The target was serine O-acetyltransferase from Bacillus.

Target sequence: HILYKLDIPLMPRLMSEYAHSKTGIDIHPGAKIDTNFFIDHGTGIVIGQTSIIGKNVKIYQGVTLGALSIKNSNKYNQTEKQRHPTIEDDVTIYAGATILGGDTIIGRGTVIGGNVWVTKSIPSYSKVVNLPNIQIQSSRL

Starting nanobody (both chains are numbered sequentially): QVQLQESGGGLVQPGGSLRLSCAASGSDSIIPRMGWYRQPPGKQREWVATILYRGTTNYADSVKGRFAISRDNAKNTVYLQMNDLKPEDTAVYYCNALTYDESSWGQGTQVTVSS

Folding the sequences together gives this model.
């Protein structure tokens, strides 16, 4: 259990690649991260280029802030796009959660539970949970 | 439903400055994210800058250090200060407001940078 505190307004591409090789954390240098960003158990974390992360955000291992797949995009025209999620202040994102899309906002004070898949905006002060349907079969029949 | 009205576009010489404004109306609640996009002639719309309600900003690489986004939450207005303008900044500039429910766009304001 390792807690990281990162105050990274902008990180060069080369430094991002070096940090990834040492920690298993892949934060693109284009990502904007405000103050008091905490990473807990920081391995397998991916934060995409156009991510915006507000103040006092905490994330756990395996969290991805990524882009939605864009079908049939014109690869001859490379345009700058806001493609990654916006995480408002005081959000906590538990292990393994995936949040995708440039139009996806996680509202202030929201808690994103572990291993959820989020592609739509979540209002402020919400709690998003994955309610798994687990079937238990014992081999001692 | 959020309605957006851009203003402040115009013709300017290379190296000059412009300040775009975008007033939002029709929302009873906070607009979490506002931003600017632009569509250069013959190209796809591209992202320029984003600002969150509490002031966190991000910029496209092509405008970093030259453009500054700000907002006045009391007036529900976002601004884009554009400095050191270059011909490649010529575009229709669109304001965007993103709420938890919907994305809204303005009609656009033309910025032309030429001698």
């Amino acid at each position: 259990h390792i807690l990281y505190k990162l105050d990274i307004p902008l990180m060069p591409r080369l430094m991002s690649e070096y940090a990834h090789s040492k920690t298993g954390i892949d934060i693109h240098p284009g990502a904007k991260i405000d103050t008091n960003f905490f990473i807990d158990h920081g391995t397998g974390i991916v934060i995409g280029q156009t991510s915006i992360i507000g103040k006092n955000v905490k994330i756990y291992q395996g969290v991805t802030l990524g882009a939605l797949s864009i079908k049939n995009s014109n690869k001859y025209n490379q345009t700058e796009k806001q493609r990654h999620p916006t995480i408002e202040d005081d959000v906590t994102i538990y292990a393994g959660a995936t949040i995708l899309g440039g139009d996806t906002i996680i509202g202030r004070g929201t808690v994103i539970g572990g291993n959820v898949w989020v592609t739509k905006s979540i209002p402020s002060y919400s709690k998003v949970v994955n309610l798994p349907n687990i079937q238990i079969q014992s081999s001692r029949l | 439903q959020v309605q957006l009205q851009e203003s402040g576009g115009g013709l300017v010489q290379p190296g000059g400055s412009l300040r775009l404004s975008c007033a939002a109306s029709g929302s009873d609640s906070i607009i979490p994210r506002m931003g600017w996009y632009r569509q250069p002639p013959g190209k796809q719309r591209e992202w320029v800058a984003t600002i969150l309600y509490r002031g966190t900003t991000n910029y496209a690489d092509s405008v970093k250090g030259r453009f500054a986004i700000s907002r006045d939450n009391a007036k529900n207005t976002v601004y884009l200060q554009m400095n050191d303008l270059k011909p490649e900044d010529t575009a229709v500039y669109y304001c965007n407001a993103l709420t938890y429910d919907e994305s809204s766009w303005g009609q656009g304001t033309q910025v032309t940078v030429s001698s």

All structures and binding effects here are model predictions, and experiments might show something different.

The first design changed L to R at position 52 of the binder, in CDR2. The predicted effect was strongly negative, and the complex could not be modelled reliably. L52 had rested against target I52 and T86, a snug site that probably suited a hydrocarbon side chain better than a long, charged one.

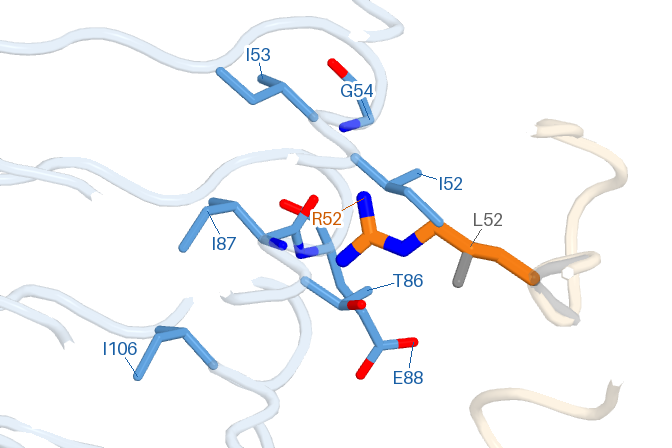
L to R at position 52, overlaid on the earlier pose near target I52, T86 and E88, with the old side chain gray, the new one orange and target residues blue. Throughout, dashed lines are the polar contacts of just the one model drawn; the discussion ignores those that don't recur across predictions.

The next design combined P to A at position 32, N to L at position 58 and L to M at position 98. The modelled interaction got much weaker, leaving no dependable binding geometry. Binder P32 (CDR1) and L98 (CDR3) had both touched target I105, with L98 also meeting D103, while N58 (CDR2) lay against target K32 and I52. Reshaping the nonpolar contact around I105 may have been costly, but no edit was isolated.

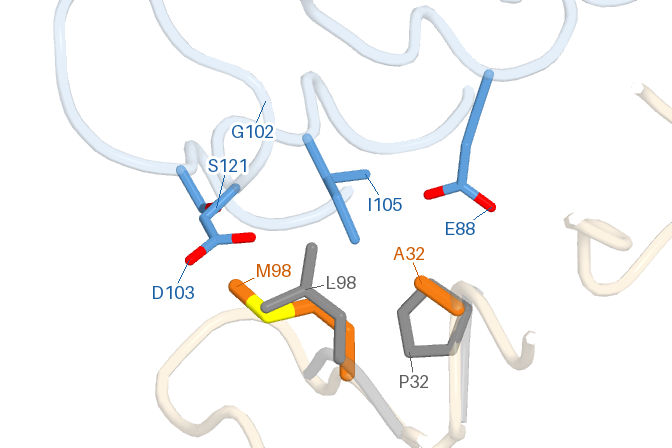
L to M at position 98 and P to A at position 32, overlaid on the earlier pose near target D103 and I105.

Changing R to E at position 33 and T to L at position 57 gave a large predicted loss, with no settled pose. Binder R33, in CDR1, had formed a salt bridge with target D103 and hydrogen bonds to T86 and the G102 backbone, whereas T57, in CDR2, only grazed target K32. Placing a negative charge beside D103 was the likelier cause, though the edits were not separated.

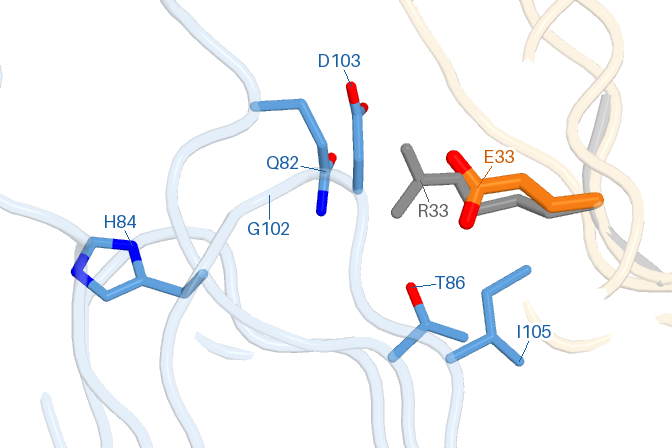
R to E at position 33, overlaid on the earlier pose near target T86, G102 and D103.

A design with P to A at position 32, L to P at position 98 and Y to R at position 100 was expected to be a far weaker binder, and its placement was uncertain. All three original residues had touched target I105. Binder Y100, in CDR3, had also lain against G107 and S121 to P123 and hydrogen-bonded to E88 and S124. Losing its ring could have mattered, as could constraining the backbone with proline.

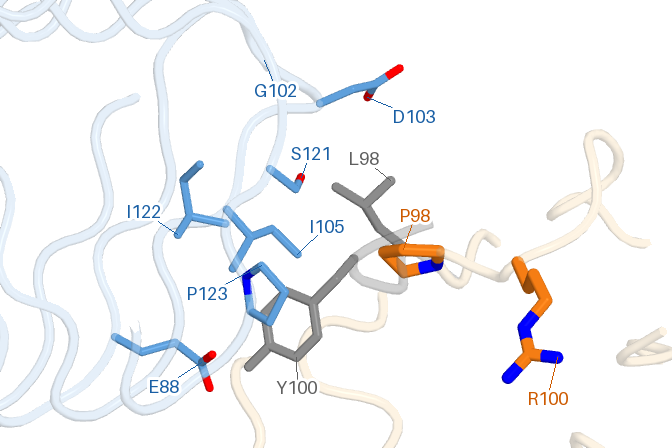
Y to R at position 100 and L to P at position 98, overlaid on the earlier pose near target E88, I105 and P123.

Together, P to E at position 32, R to W at position 33 and L to Q at position 52 were predicted to weaken binding greatly. No trustworthy complex emerged. The edits put polar groups where nonpolar ones had met target I105 and I52 and removed the positive partner of D103, any of which might have been responsible.

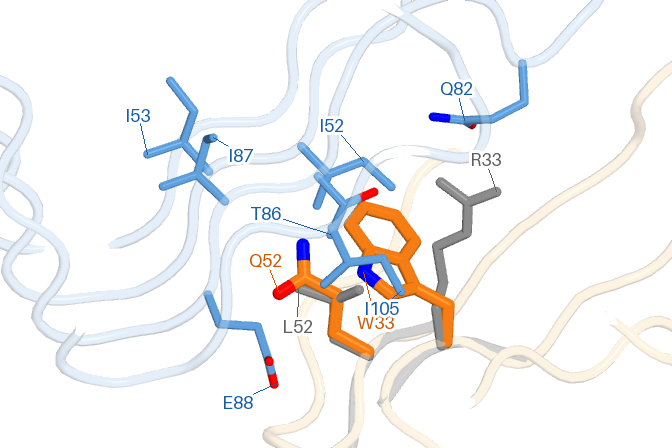
R to W at position 33 and L to Q at position 52, overlaid on the earlier pose near target I52, T86 and I105.

The single edit R to K at position 33 had a strongly negative predicted effect, and the binder could not be placed with confidence. Lysine kept the positive charge, so charge alone appeared insufficient. Arginine's flat guanidinium group can donate hydrogen bonds in several directions, which probably let it engage target T86, G102 and D103 at once.

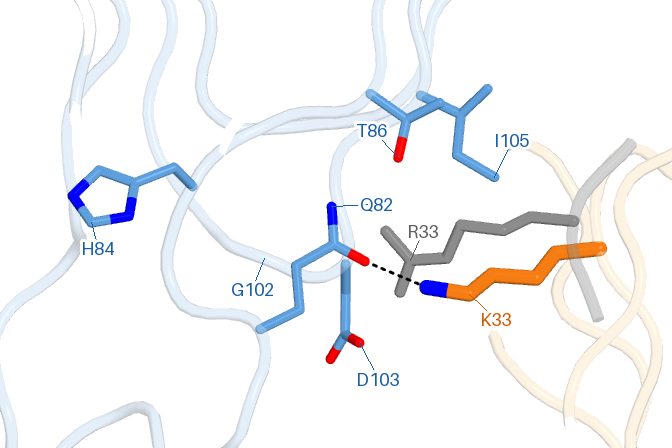
R to K at position 33, with target T86, G102 and D103.

When R to K at position 33 was joined by R to N at position 54 and Y to N at position 100, the modelled interaction again got much weaker and lacked a reliable pose. Binder R54, in CDR2, had formed a salt bridge with target D89, and Y100 had supplied a broad ring contact. Because the lysine edit was so damaging alone, this design revealed little about either asparagine.

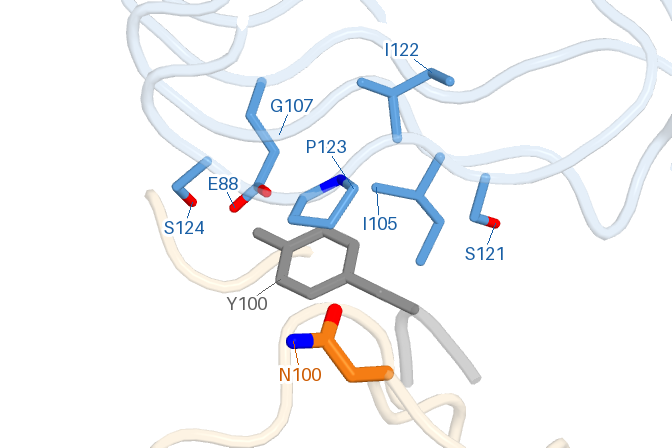
Y to N at position 100, overlaid on the earlier pose near target E88, I105 and S121 to S124.

On its own, R to Y at position 54 produced a large predicted loss and an unresolved binding mode. Binder R54 had paired with target D89 while sitting close to the like-charged R108. Tyrosine removed both the attraction and the possible repulsion, and the result suggested that the salt bridge was worth more.

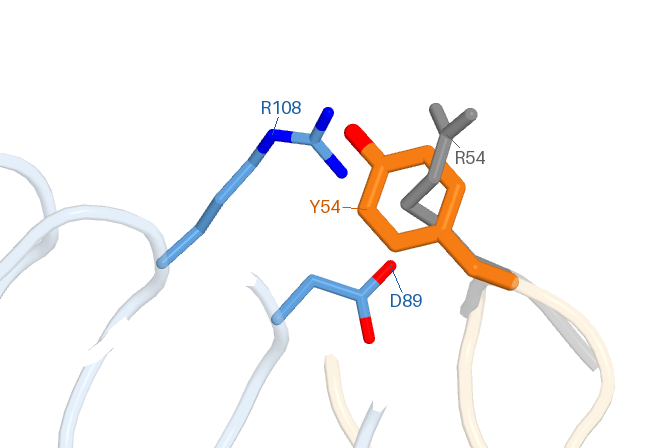
R to Y at position 54, with target D89 and R108.

Changing N to A at position 58 and Y to F at position 100 gave a predicted gain, and this became the best design so far. Binder A58 still touched target K32 and I52. F100 kept the ring contacts with I105, G107 and S121 to P123 but, lacking a hydroxyl, lost the hydrogen bonds to E88 and S124. The contacts alone did not explain the gain.

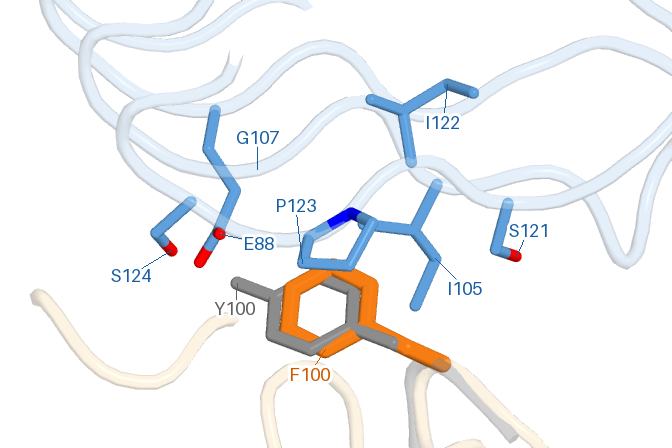
Y to F at position 100, with target E88, I105 and S121 to S124.

Reverting F to Y at position 100 was predicted to strengthen binding further, and the edit was carried forward with A58. The hydroxyl restored the hydrogen bonds to target E88 and S124, the probable source of the gain. This design differed from the start only at position 58, so alanine there was itself favorable, perhaps because a nonpolar group suited target I52 and the hydrocarbon stem of K32 better than an amide did.

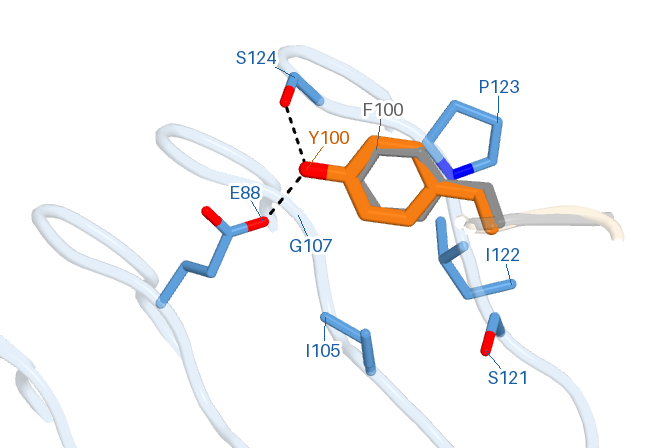
F to Y at position 100, with target E88, P123 and S124.

Three CDR2 edits followed: T to L at position 50, T to W at position 57 and A to L at position 58. The modelled interaction got stronger, and all three entered the best design so far. Binder L50 gave up threonine's hydrogen bond to target Q82 but lay against both Q82 and I52. W57 made fuller contact with target K32, and L58 reached target T50 as well as K32 and I52.

Nearby, binder T56 gained contact with target K32, and framework W47 gained contacts with target T50 and E80 while losing a hydrogen bond to Q82. Broader nonpolar coverage plausibly outweighed the lost hydrogen bonds, although no single edit could be credited. L58 had also appeared in an earlier unfavorable combination, which now pointed toward the accompanying edits at positions 32 and 98.

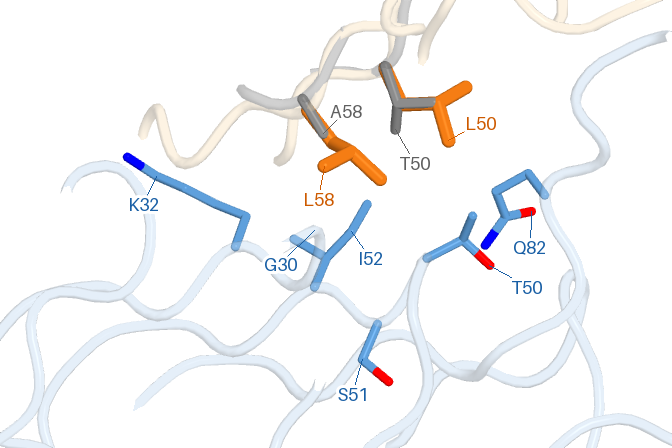
A to L at position 58 and T to L at position 50, with target K32, T50, I52 and Q82.

The edit L to I at position 98 had a strongly negative predicted effect. Isoleucine still touched target D103 and I105, but other contacts disappeared: the hydrogen bond from binder R33 to target T86, and the contacts of binder W47 with target T50 and binder L52 with target I52. Branching closer to the backbone may have shifted the fit across the interface.

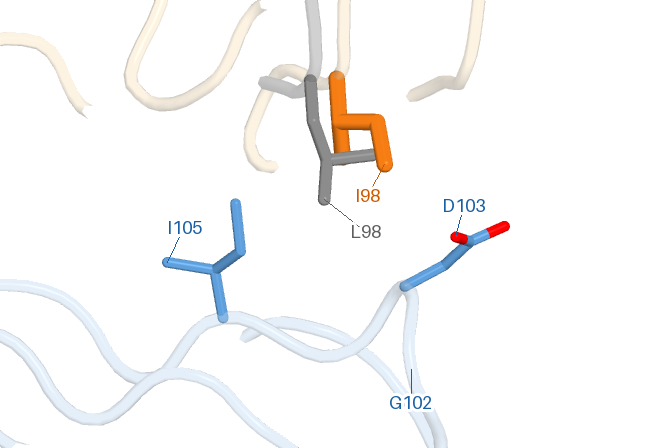
L to I at position 98, with target G102, D103 and I105.

A design carrying R to H at position 33, L to N at position 50 and Y to H at position 100 was expected to bind far more weakly and yielded no credible pose. In the best design so far, binder R33 hydrogen-bonded to target Q82 in addition to its earlier partners, and L50 covered target I52 and Q82. Histidine probably lacked the reach of either arginine or tyrosine, and asparagine added polarity beside I52, but their effects could not be separated.

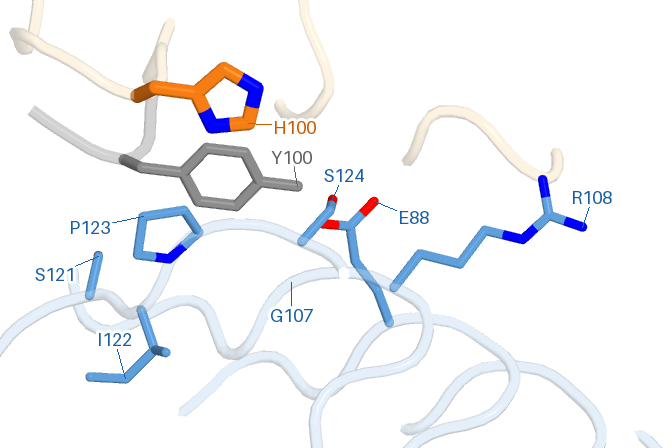
Y to H at position 100, overlaid on the earlier pose near target E88 and S121 to S124.

Replacing R with A at position 33 was predicted to weaken binding sharply, leaving the binder's position uncertain. A methyl group could provide neither the salt bridge to target D103 nor the hydrogen bonds to Q82, T86 and G102. Like the lysine result, this suggested a specific need for arginine.

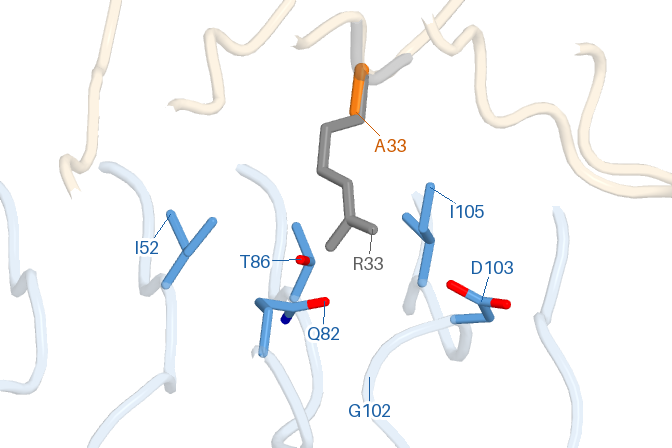
R to A at position 33, overlaid on the earlier pose near target Q82, T86, G102 and D103.

With T to N at position 56 and Y to S at position 100, the predicted loss was large, and no convincing complex was obtained. Binder T56, in CDR2, had hydrogen-bonded to target D34 and touched K32 and I52. Asparagine may have fitted that site poorly, and serine was probably too small to replace the tyrosine ring. Either edit could have contributed.

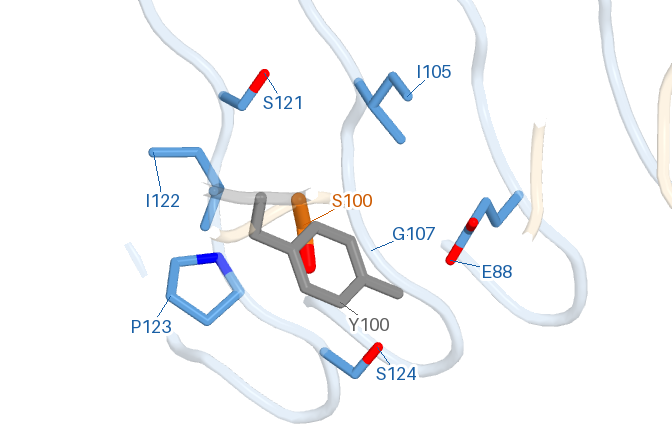
Y to S at position 100, with target E88, I105 and S121 to S124.

For Y to T at position 100 alone, the predicted effect was negative. Threonine still touched target I105 and S121 to P123 but lost the contact with G107 and the hydrogen bonds to E88 and S124, presumably because its hydroxyl could not reach as far. Elsewhere, binder P32 gained contact with target E88, while W47 no longer rested against E80.

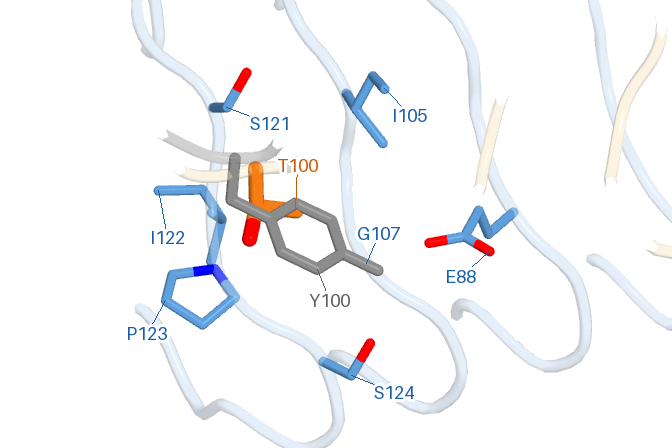
Y to T at position 100, with target E88, G107 and S121 to S124.

Changing W to D at position 57 made the modelled interaction much weaker, with no well-defined pose. Binder W57 had lain against target K32. Aspartate might have paired with that lysine, but the result suggested that covering its hydrocarbon stem mattered more, or that the nearby target D34 disfavored another negative charge.

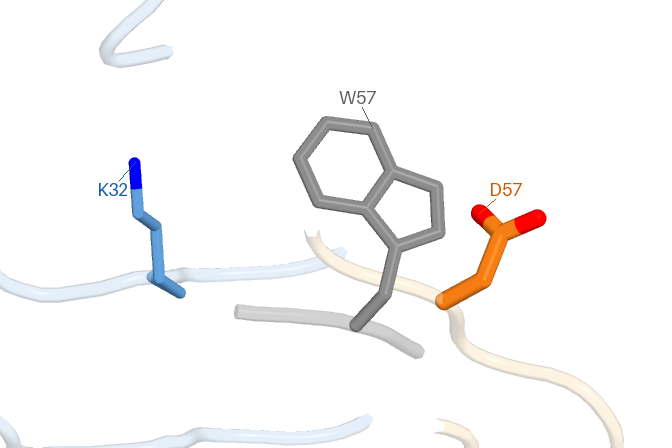
W to D at position 57, with target K32.

The best design overall differed from the start by T to L at position 50, T to W at position 57 and N to L at position 58. It was expected to be a much stronger binder than the starting nanobody, and its interface was modelled with confidence.

Final sequence: QVQLQESGGGLVQPGGSLRLSCAASGSDSIIPRMGWYRQPPGKQREWVALILYRGTWLYADSVKGRFAISRDNAKNTVYLQMNDLKPEDTAVYYCNALTYDESSWGQGTQVTVSS

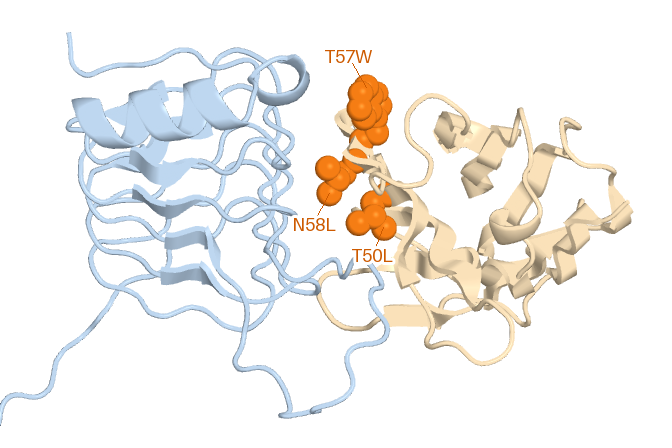
The final complex, with the target pale blue, the binder pale orange and the side chains that differ from the start as orange spheres.

Against this target, the predictions favored arginine at binder position 33 to engage target D103, Q82, T86 and G102, and arginine at position 54 to pair with D89. At position 100 they favored tyrosine, with its ring against target I105, G107 and S121 to P123 and its hydroxyl reaching E88 and S124. Leucine was preferred to isoleucine at position 98, beside target I105, which binder P32 also touched. Around target K32, T50, I52 and Q82, the favored surface was largely nonpolar: binder L50, L52, W57 and L58, supported by framework W47 and by the hydrogen bond from T56 to target D34. The predictions argued against replacing either arginine, removing the ring or hydroxyl at position 100, and introducing arginine at position 52 or aspartate at position 57. Even conservative edits at positions 33 and 98 carried large predicted losses.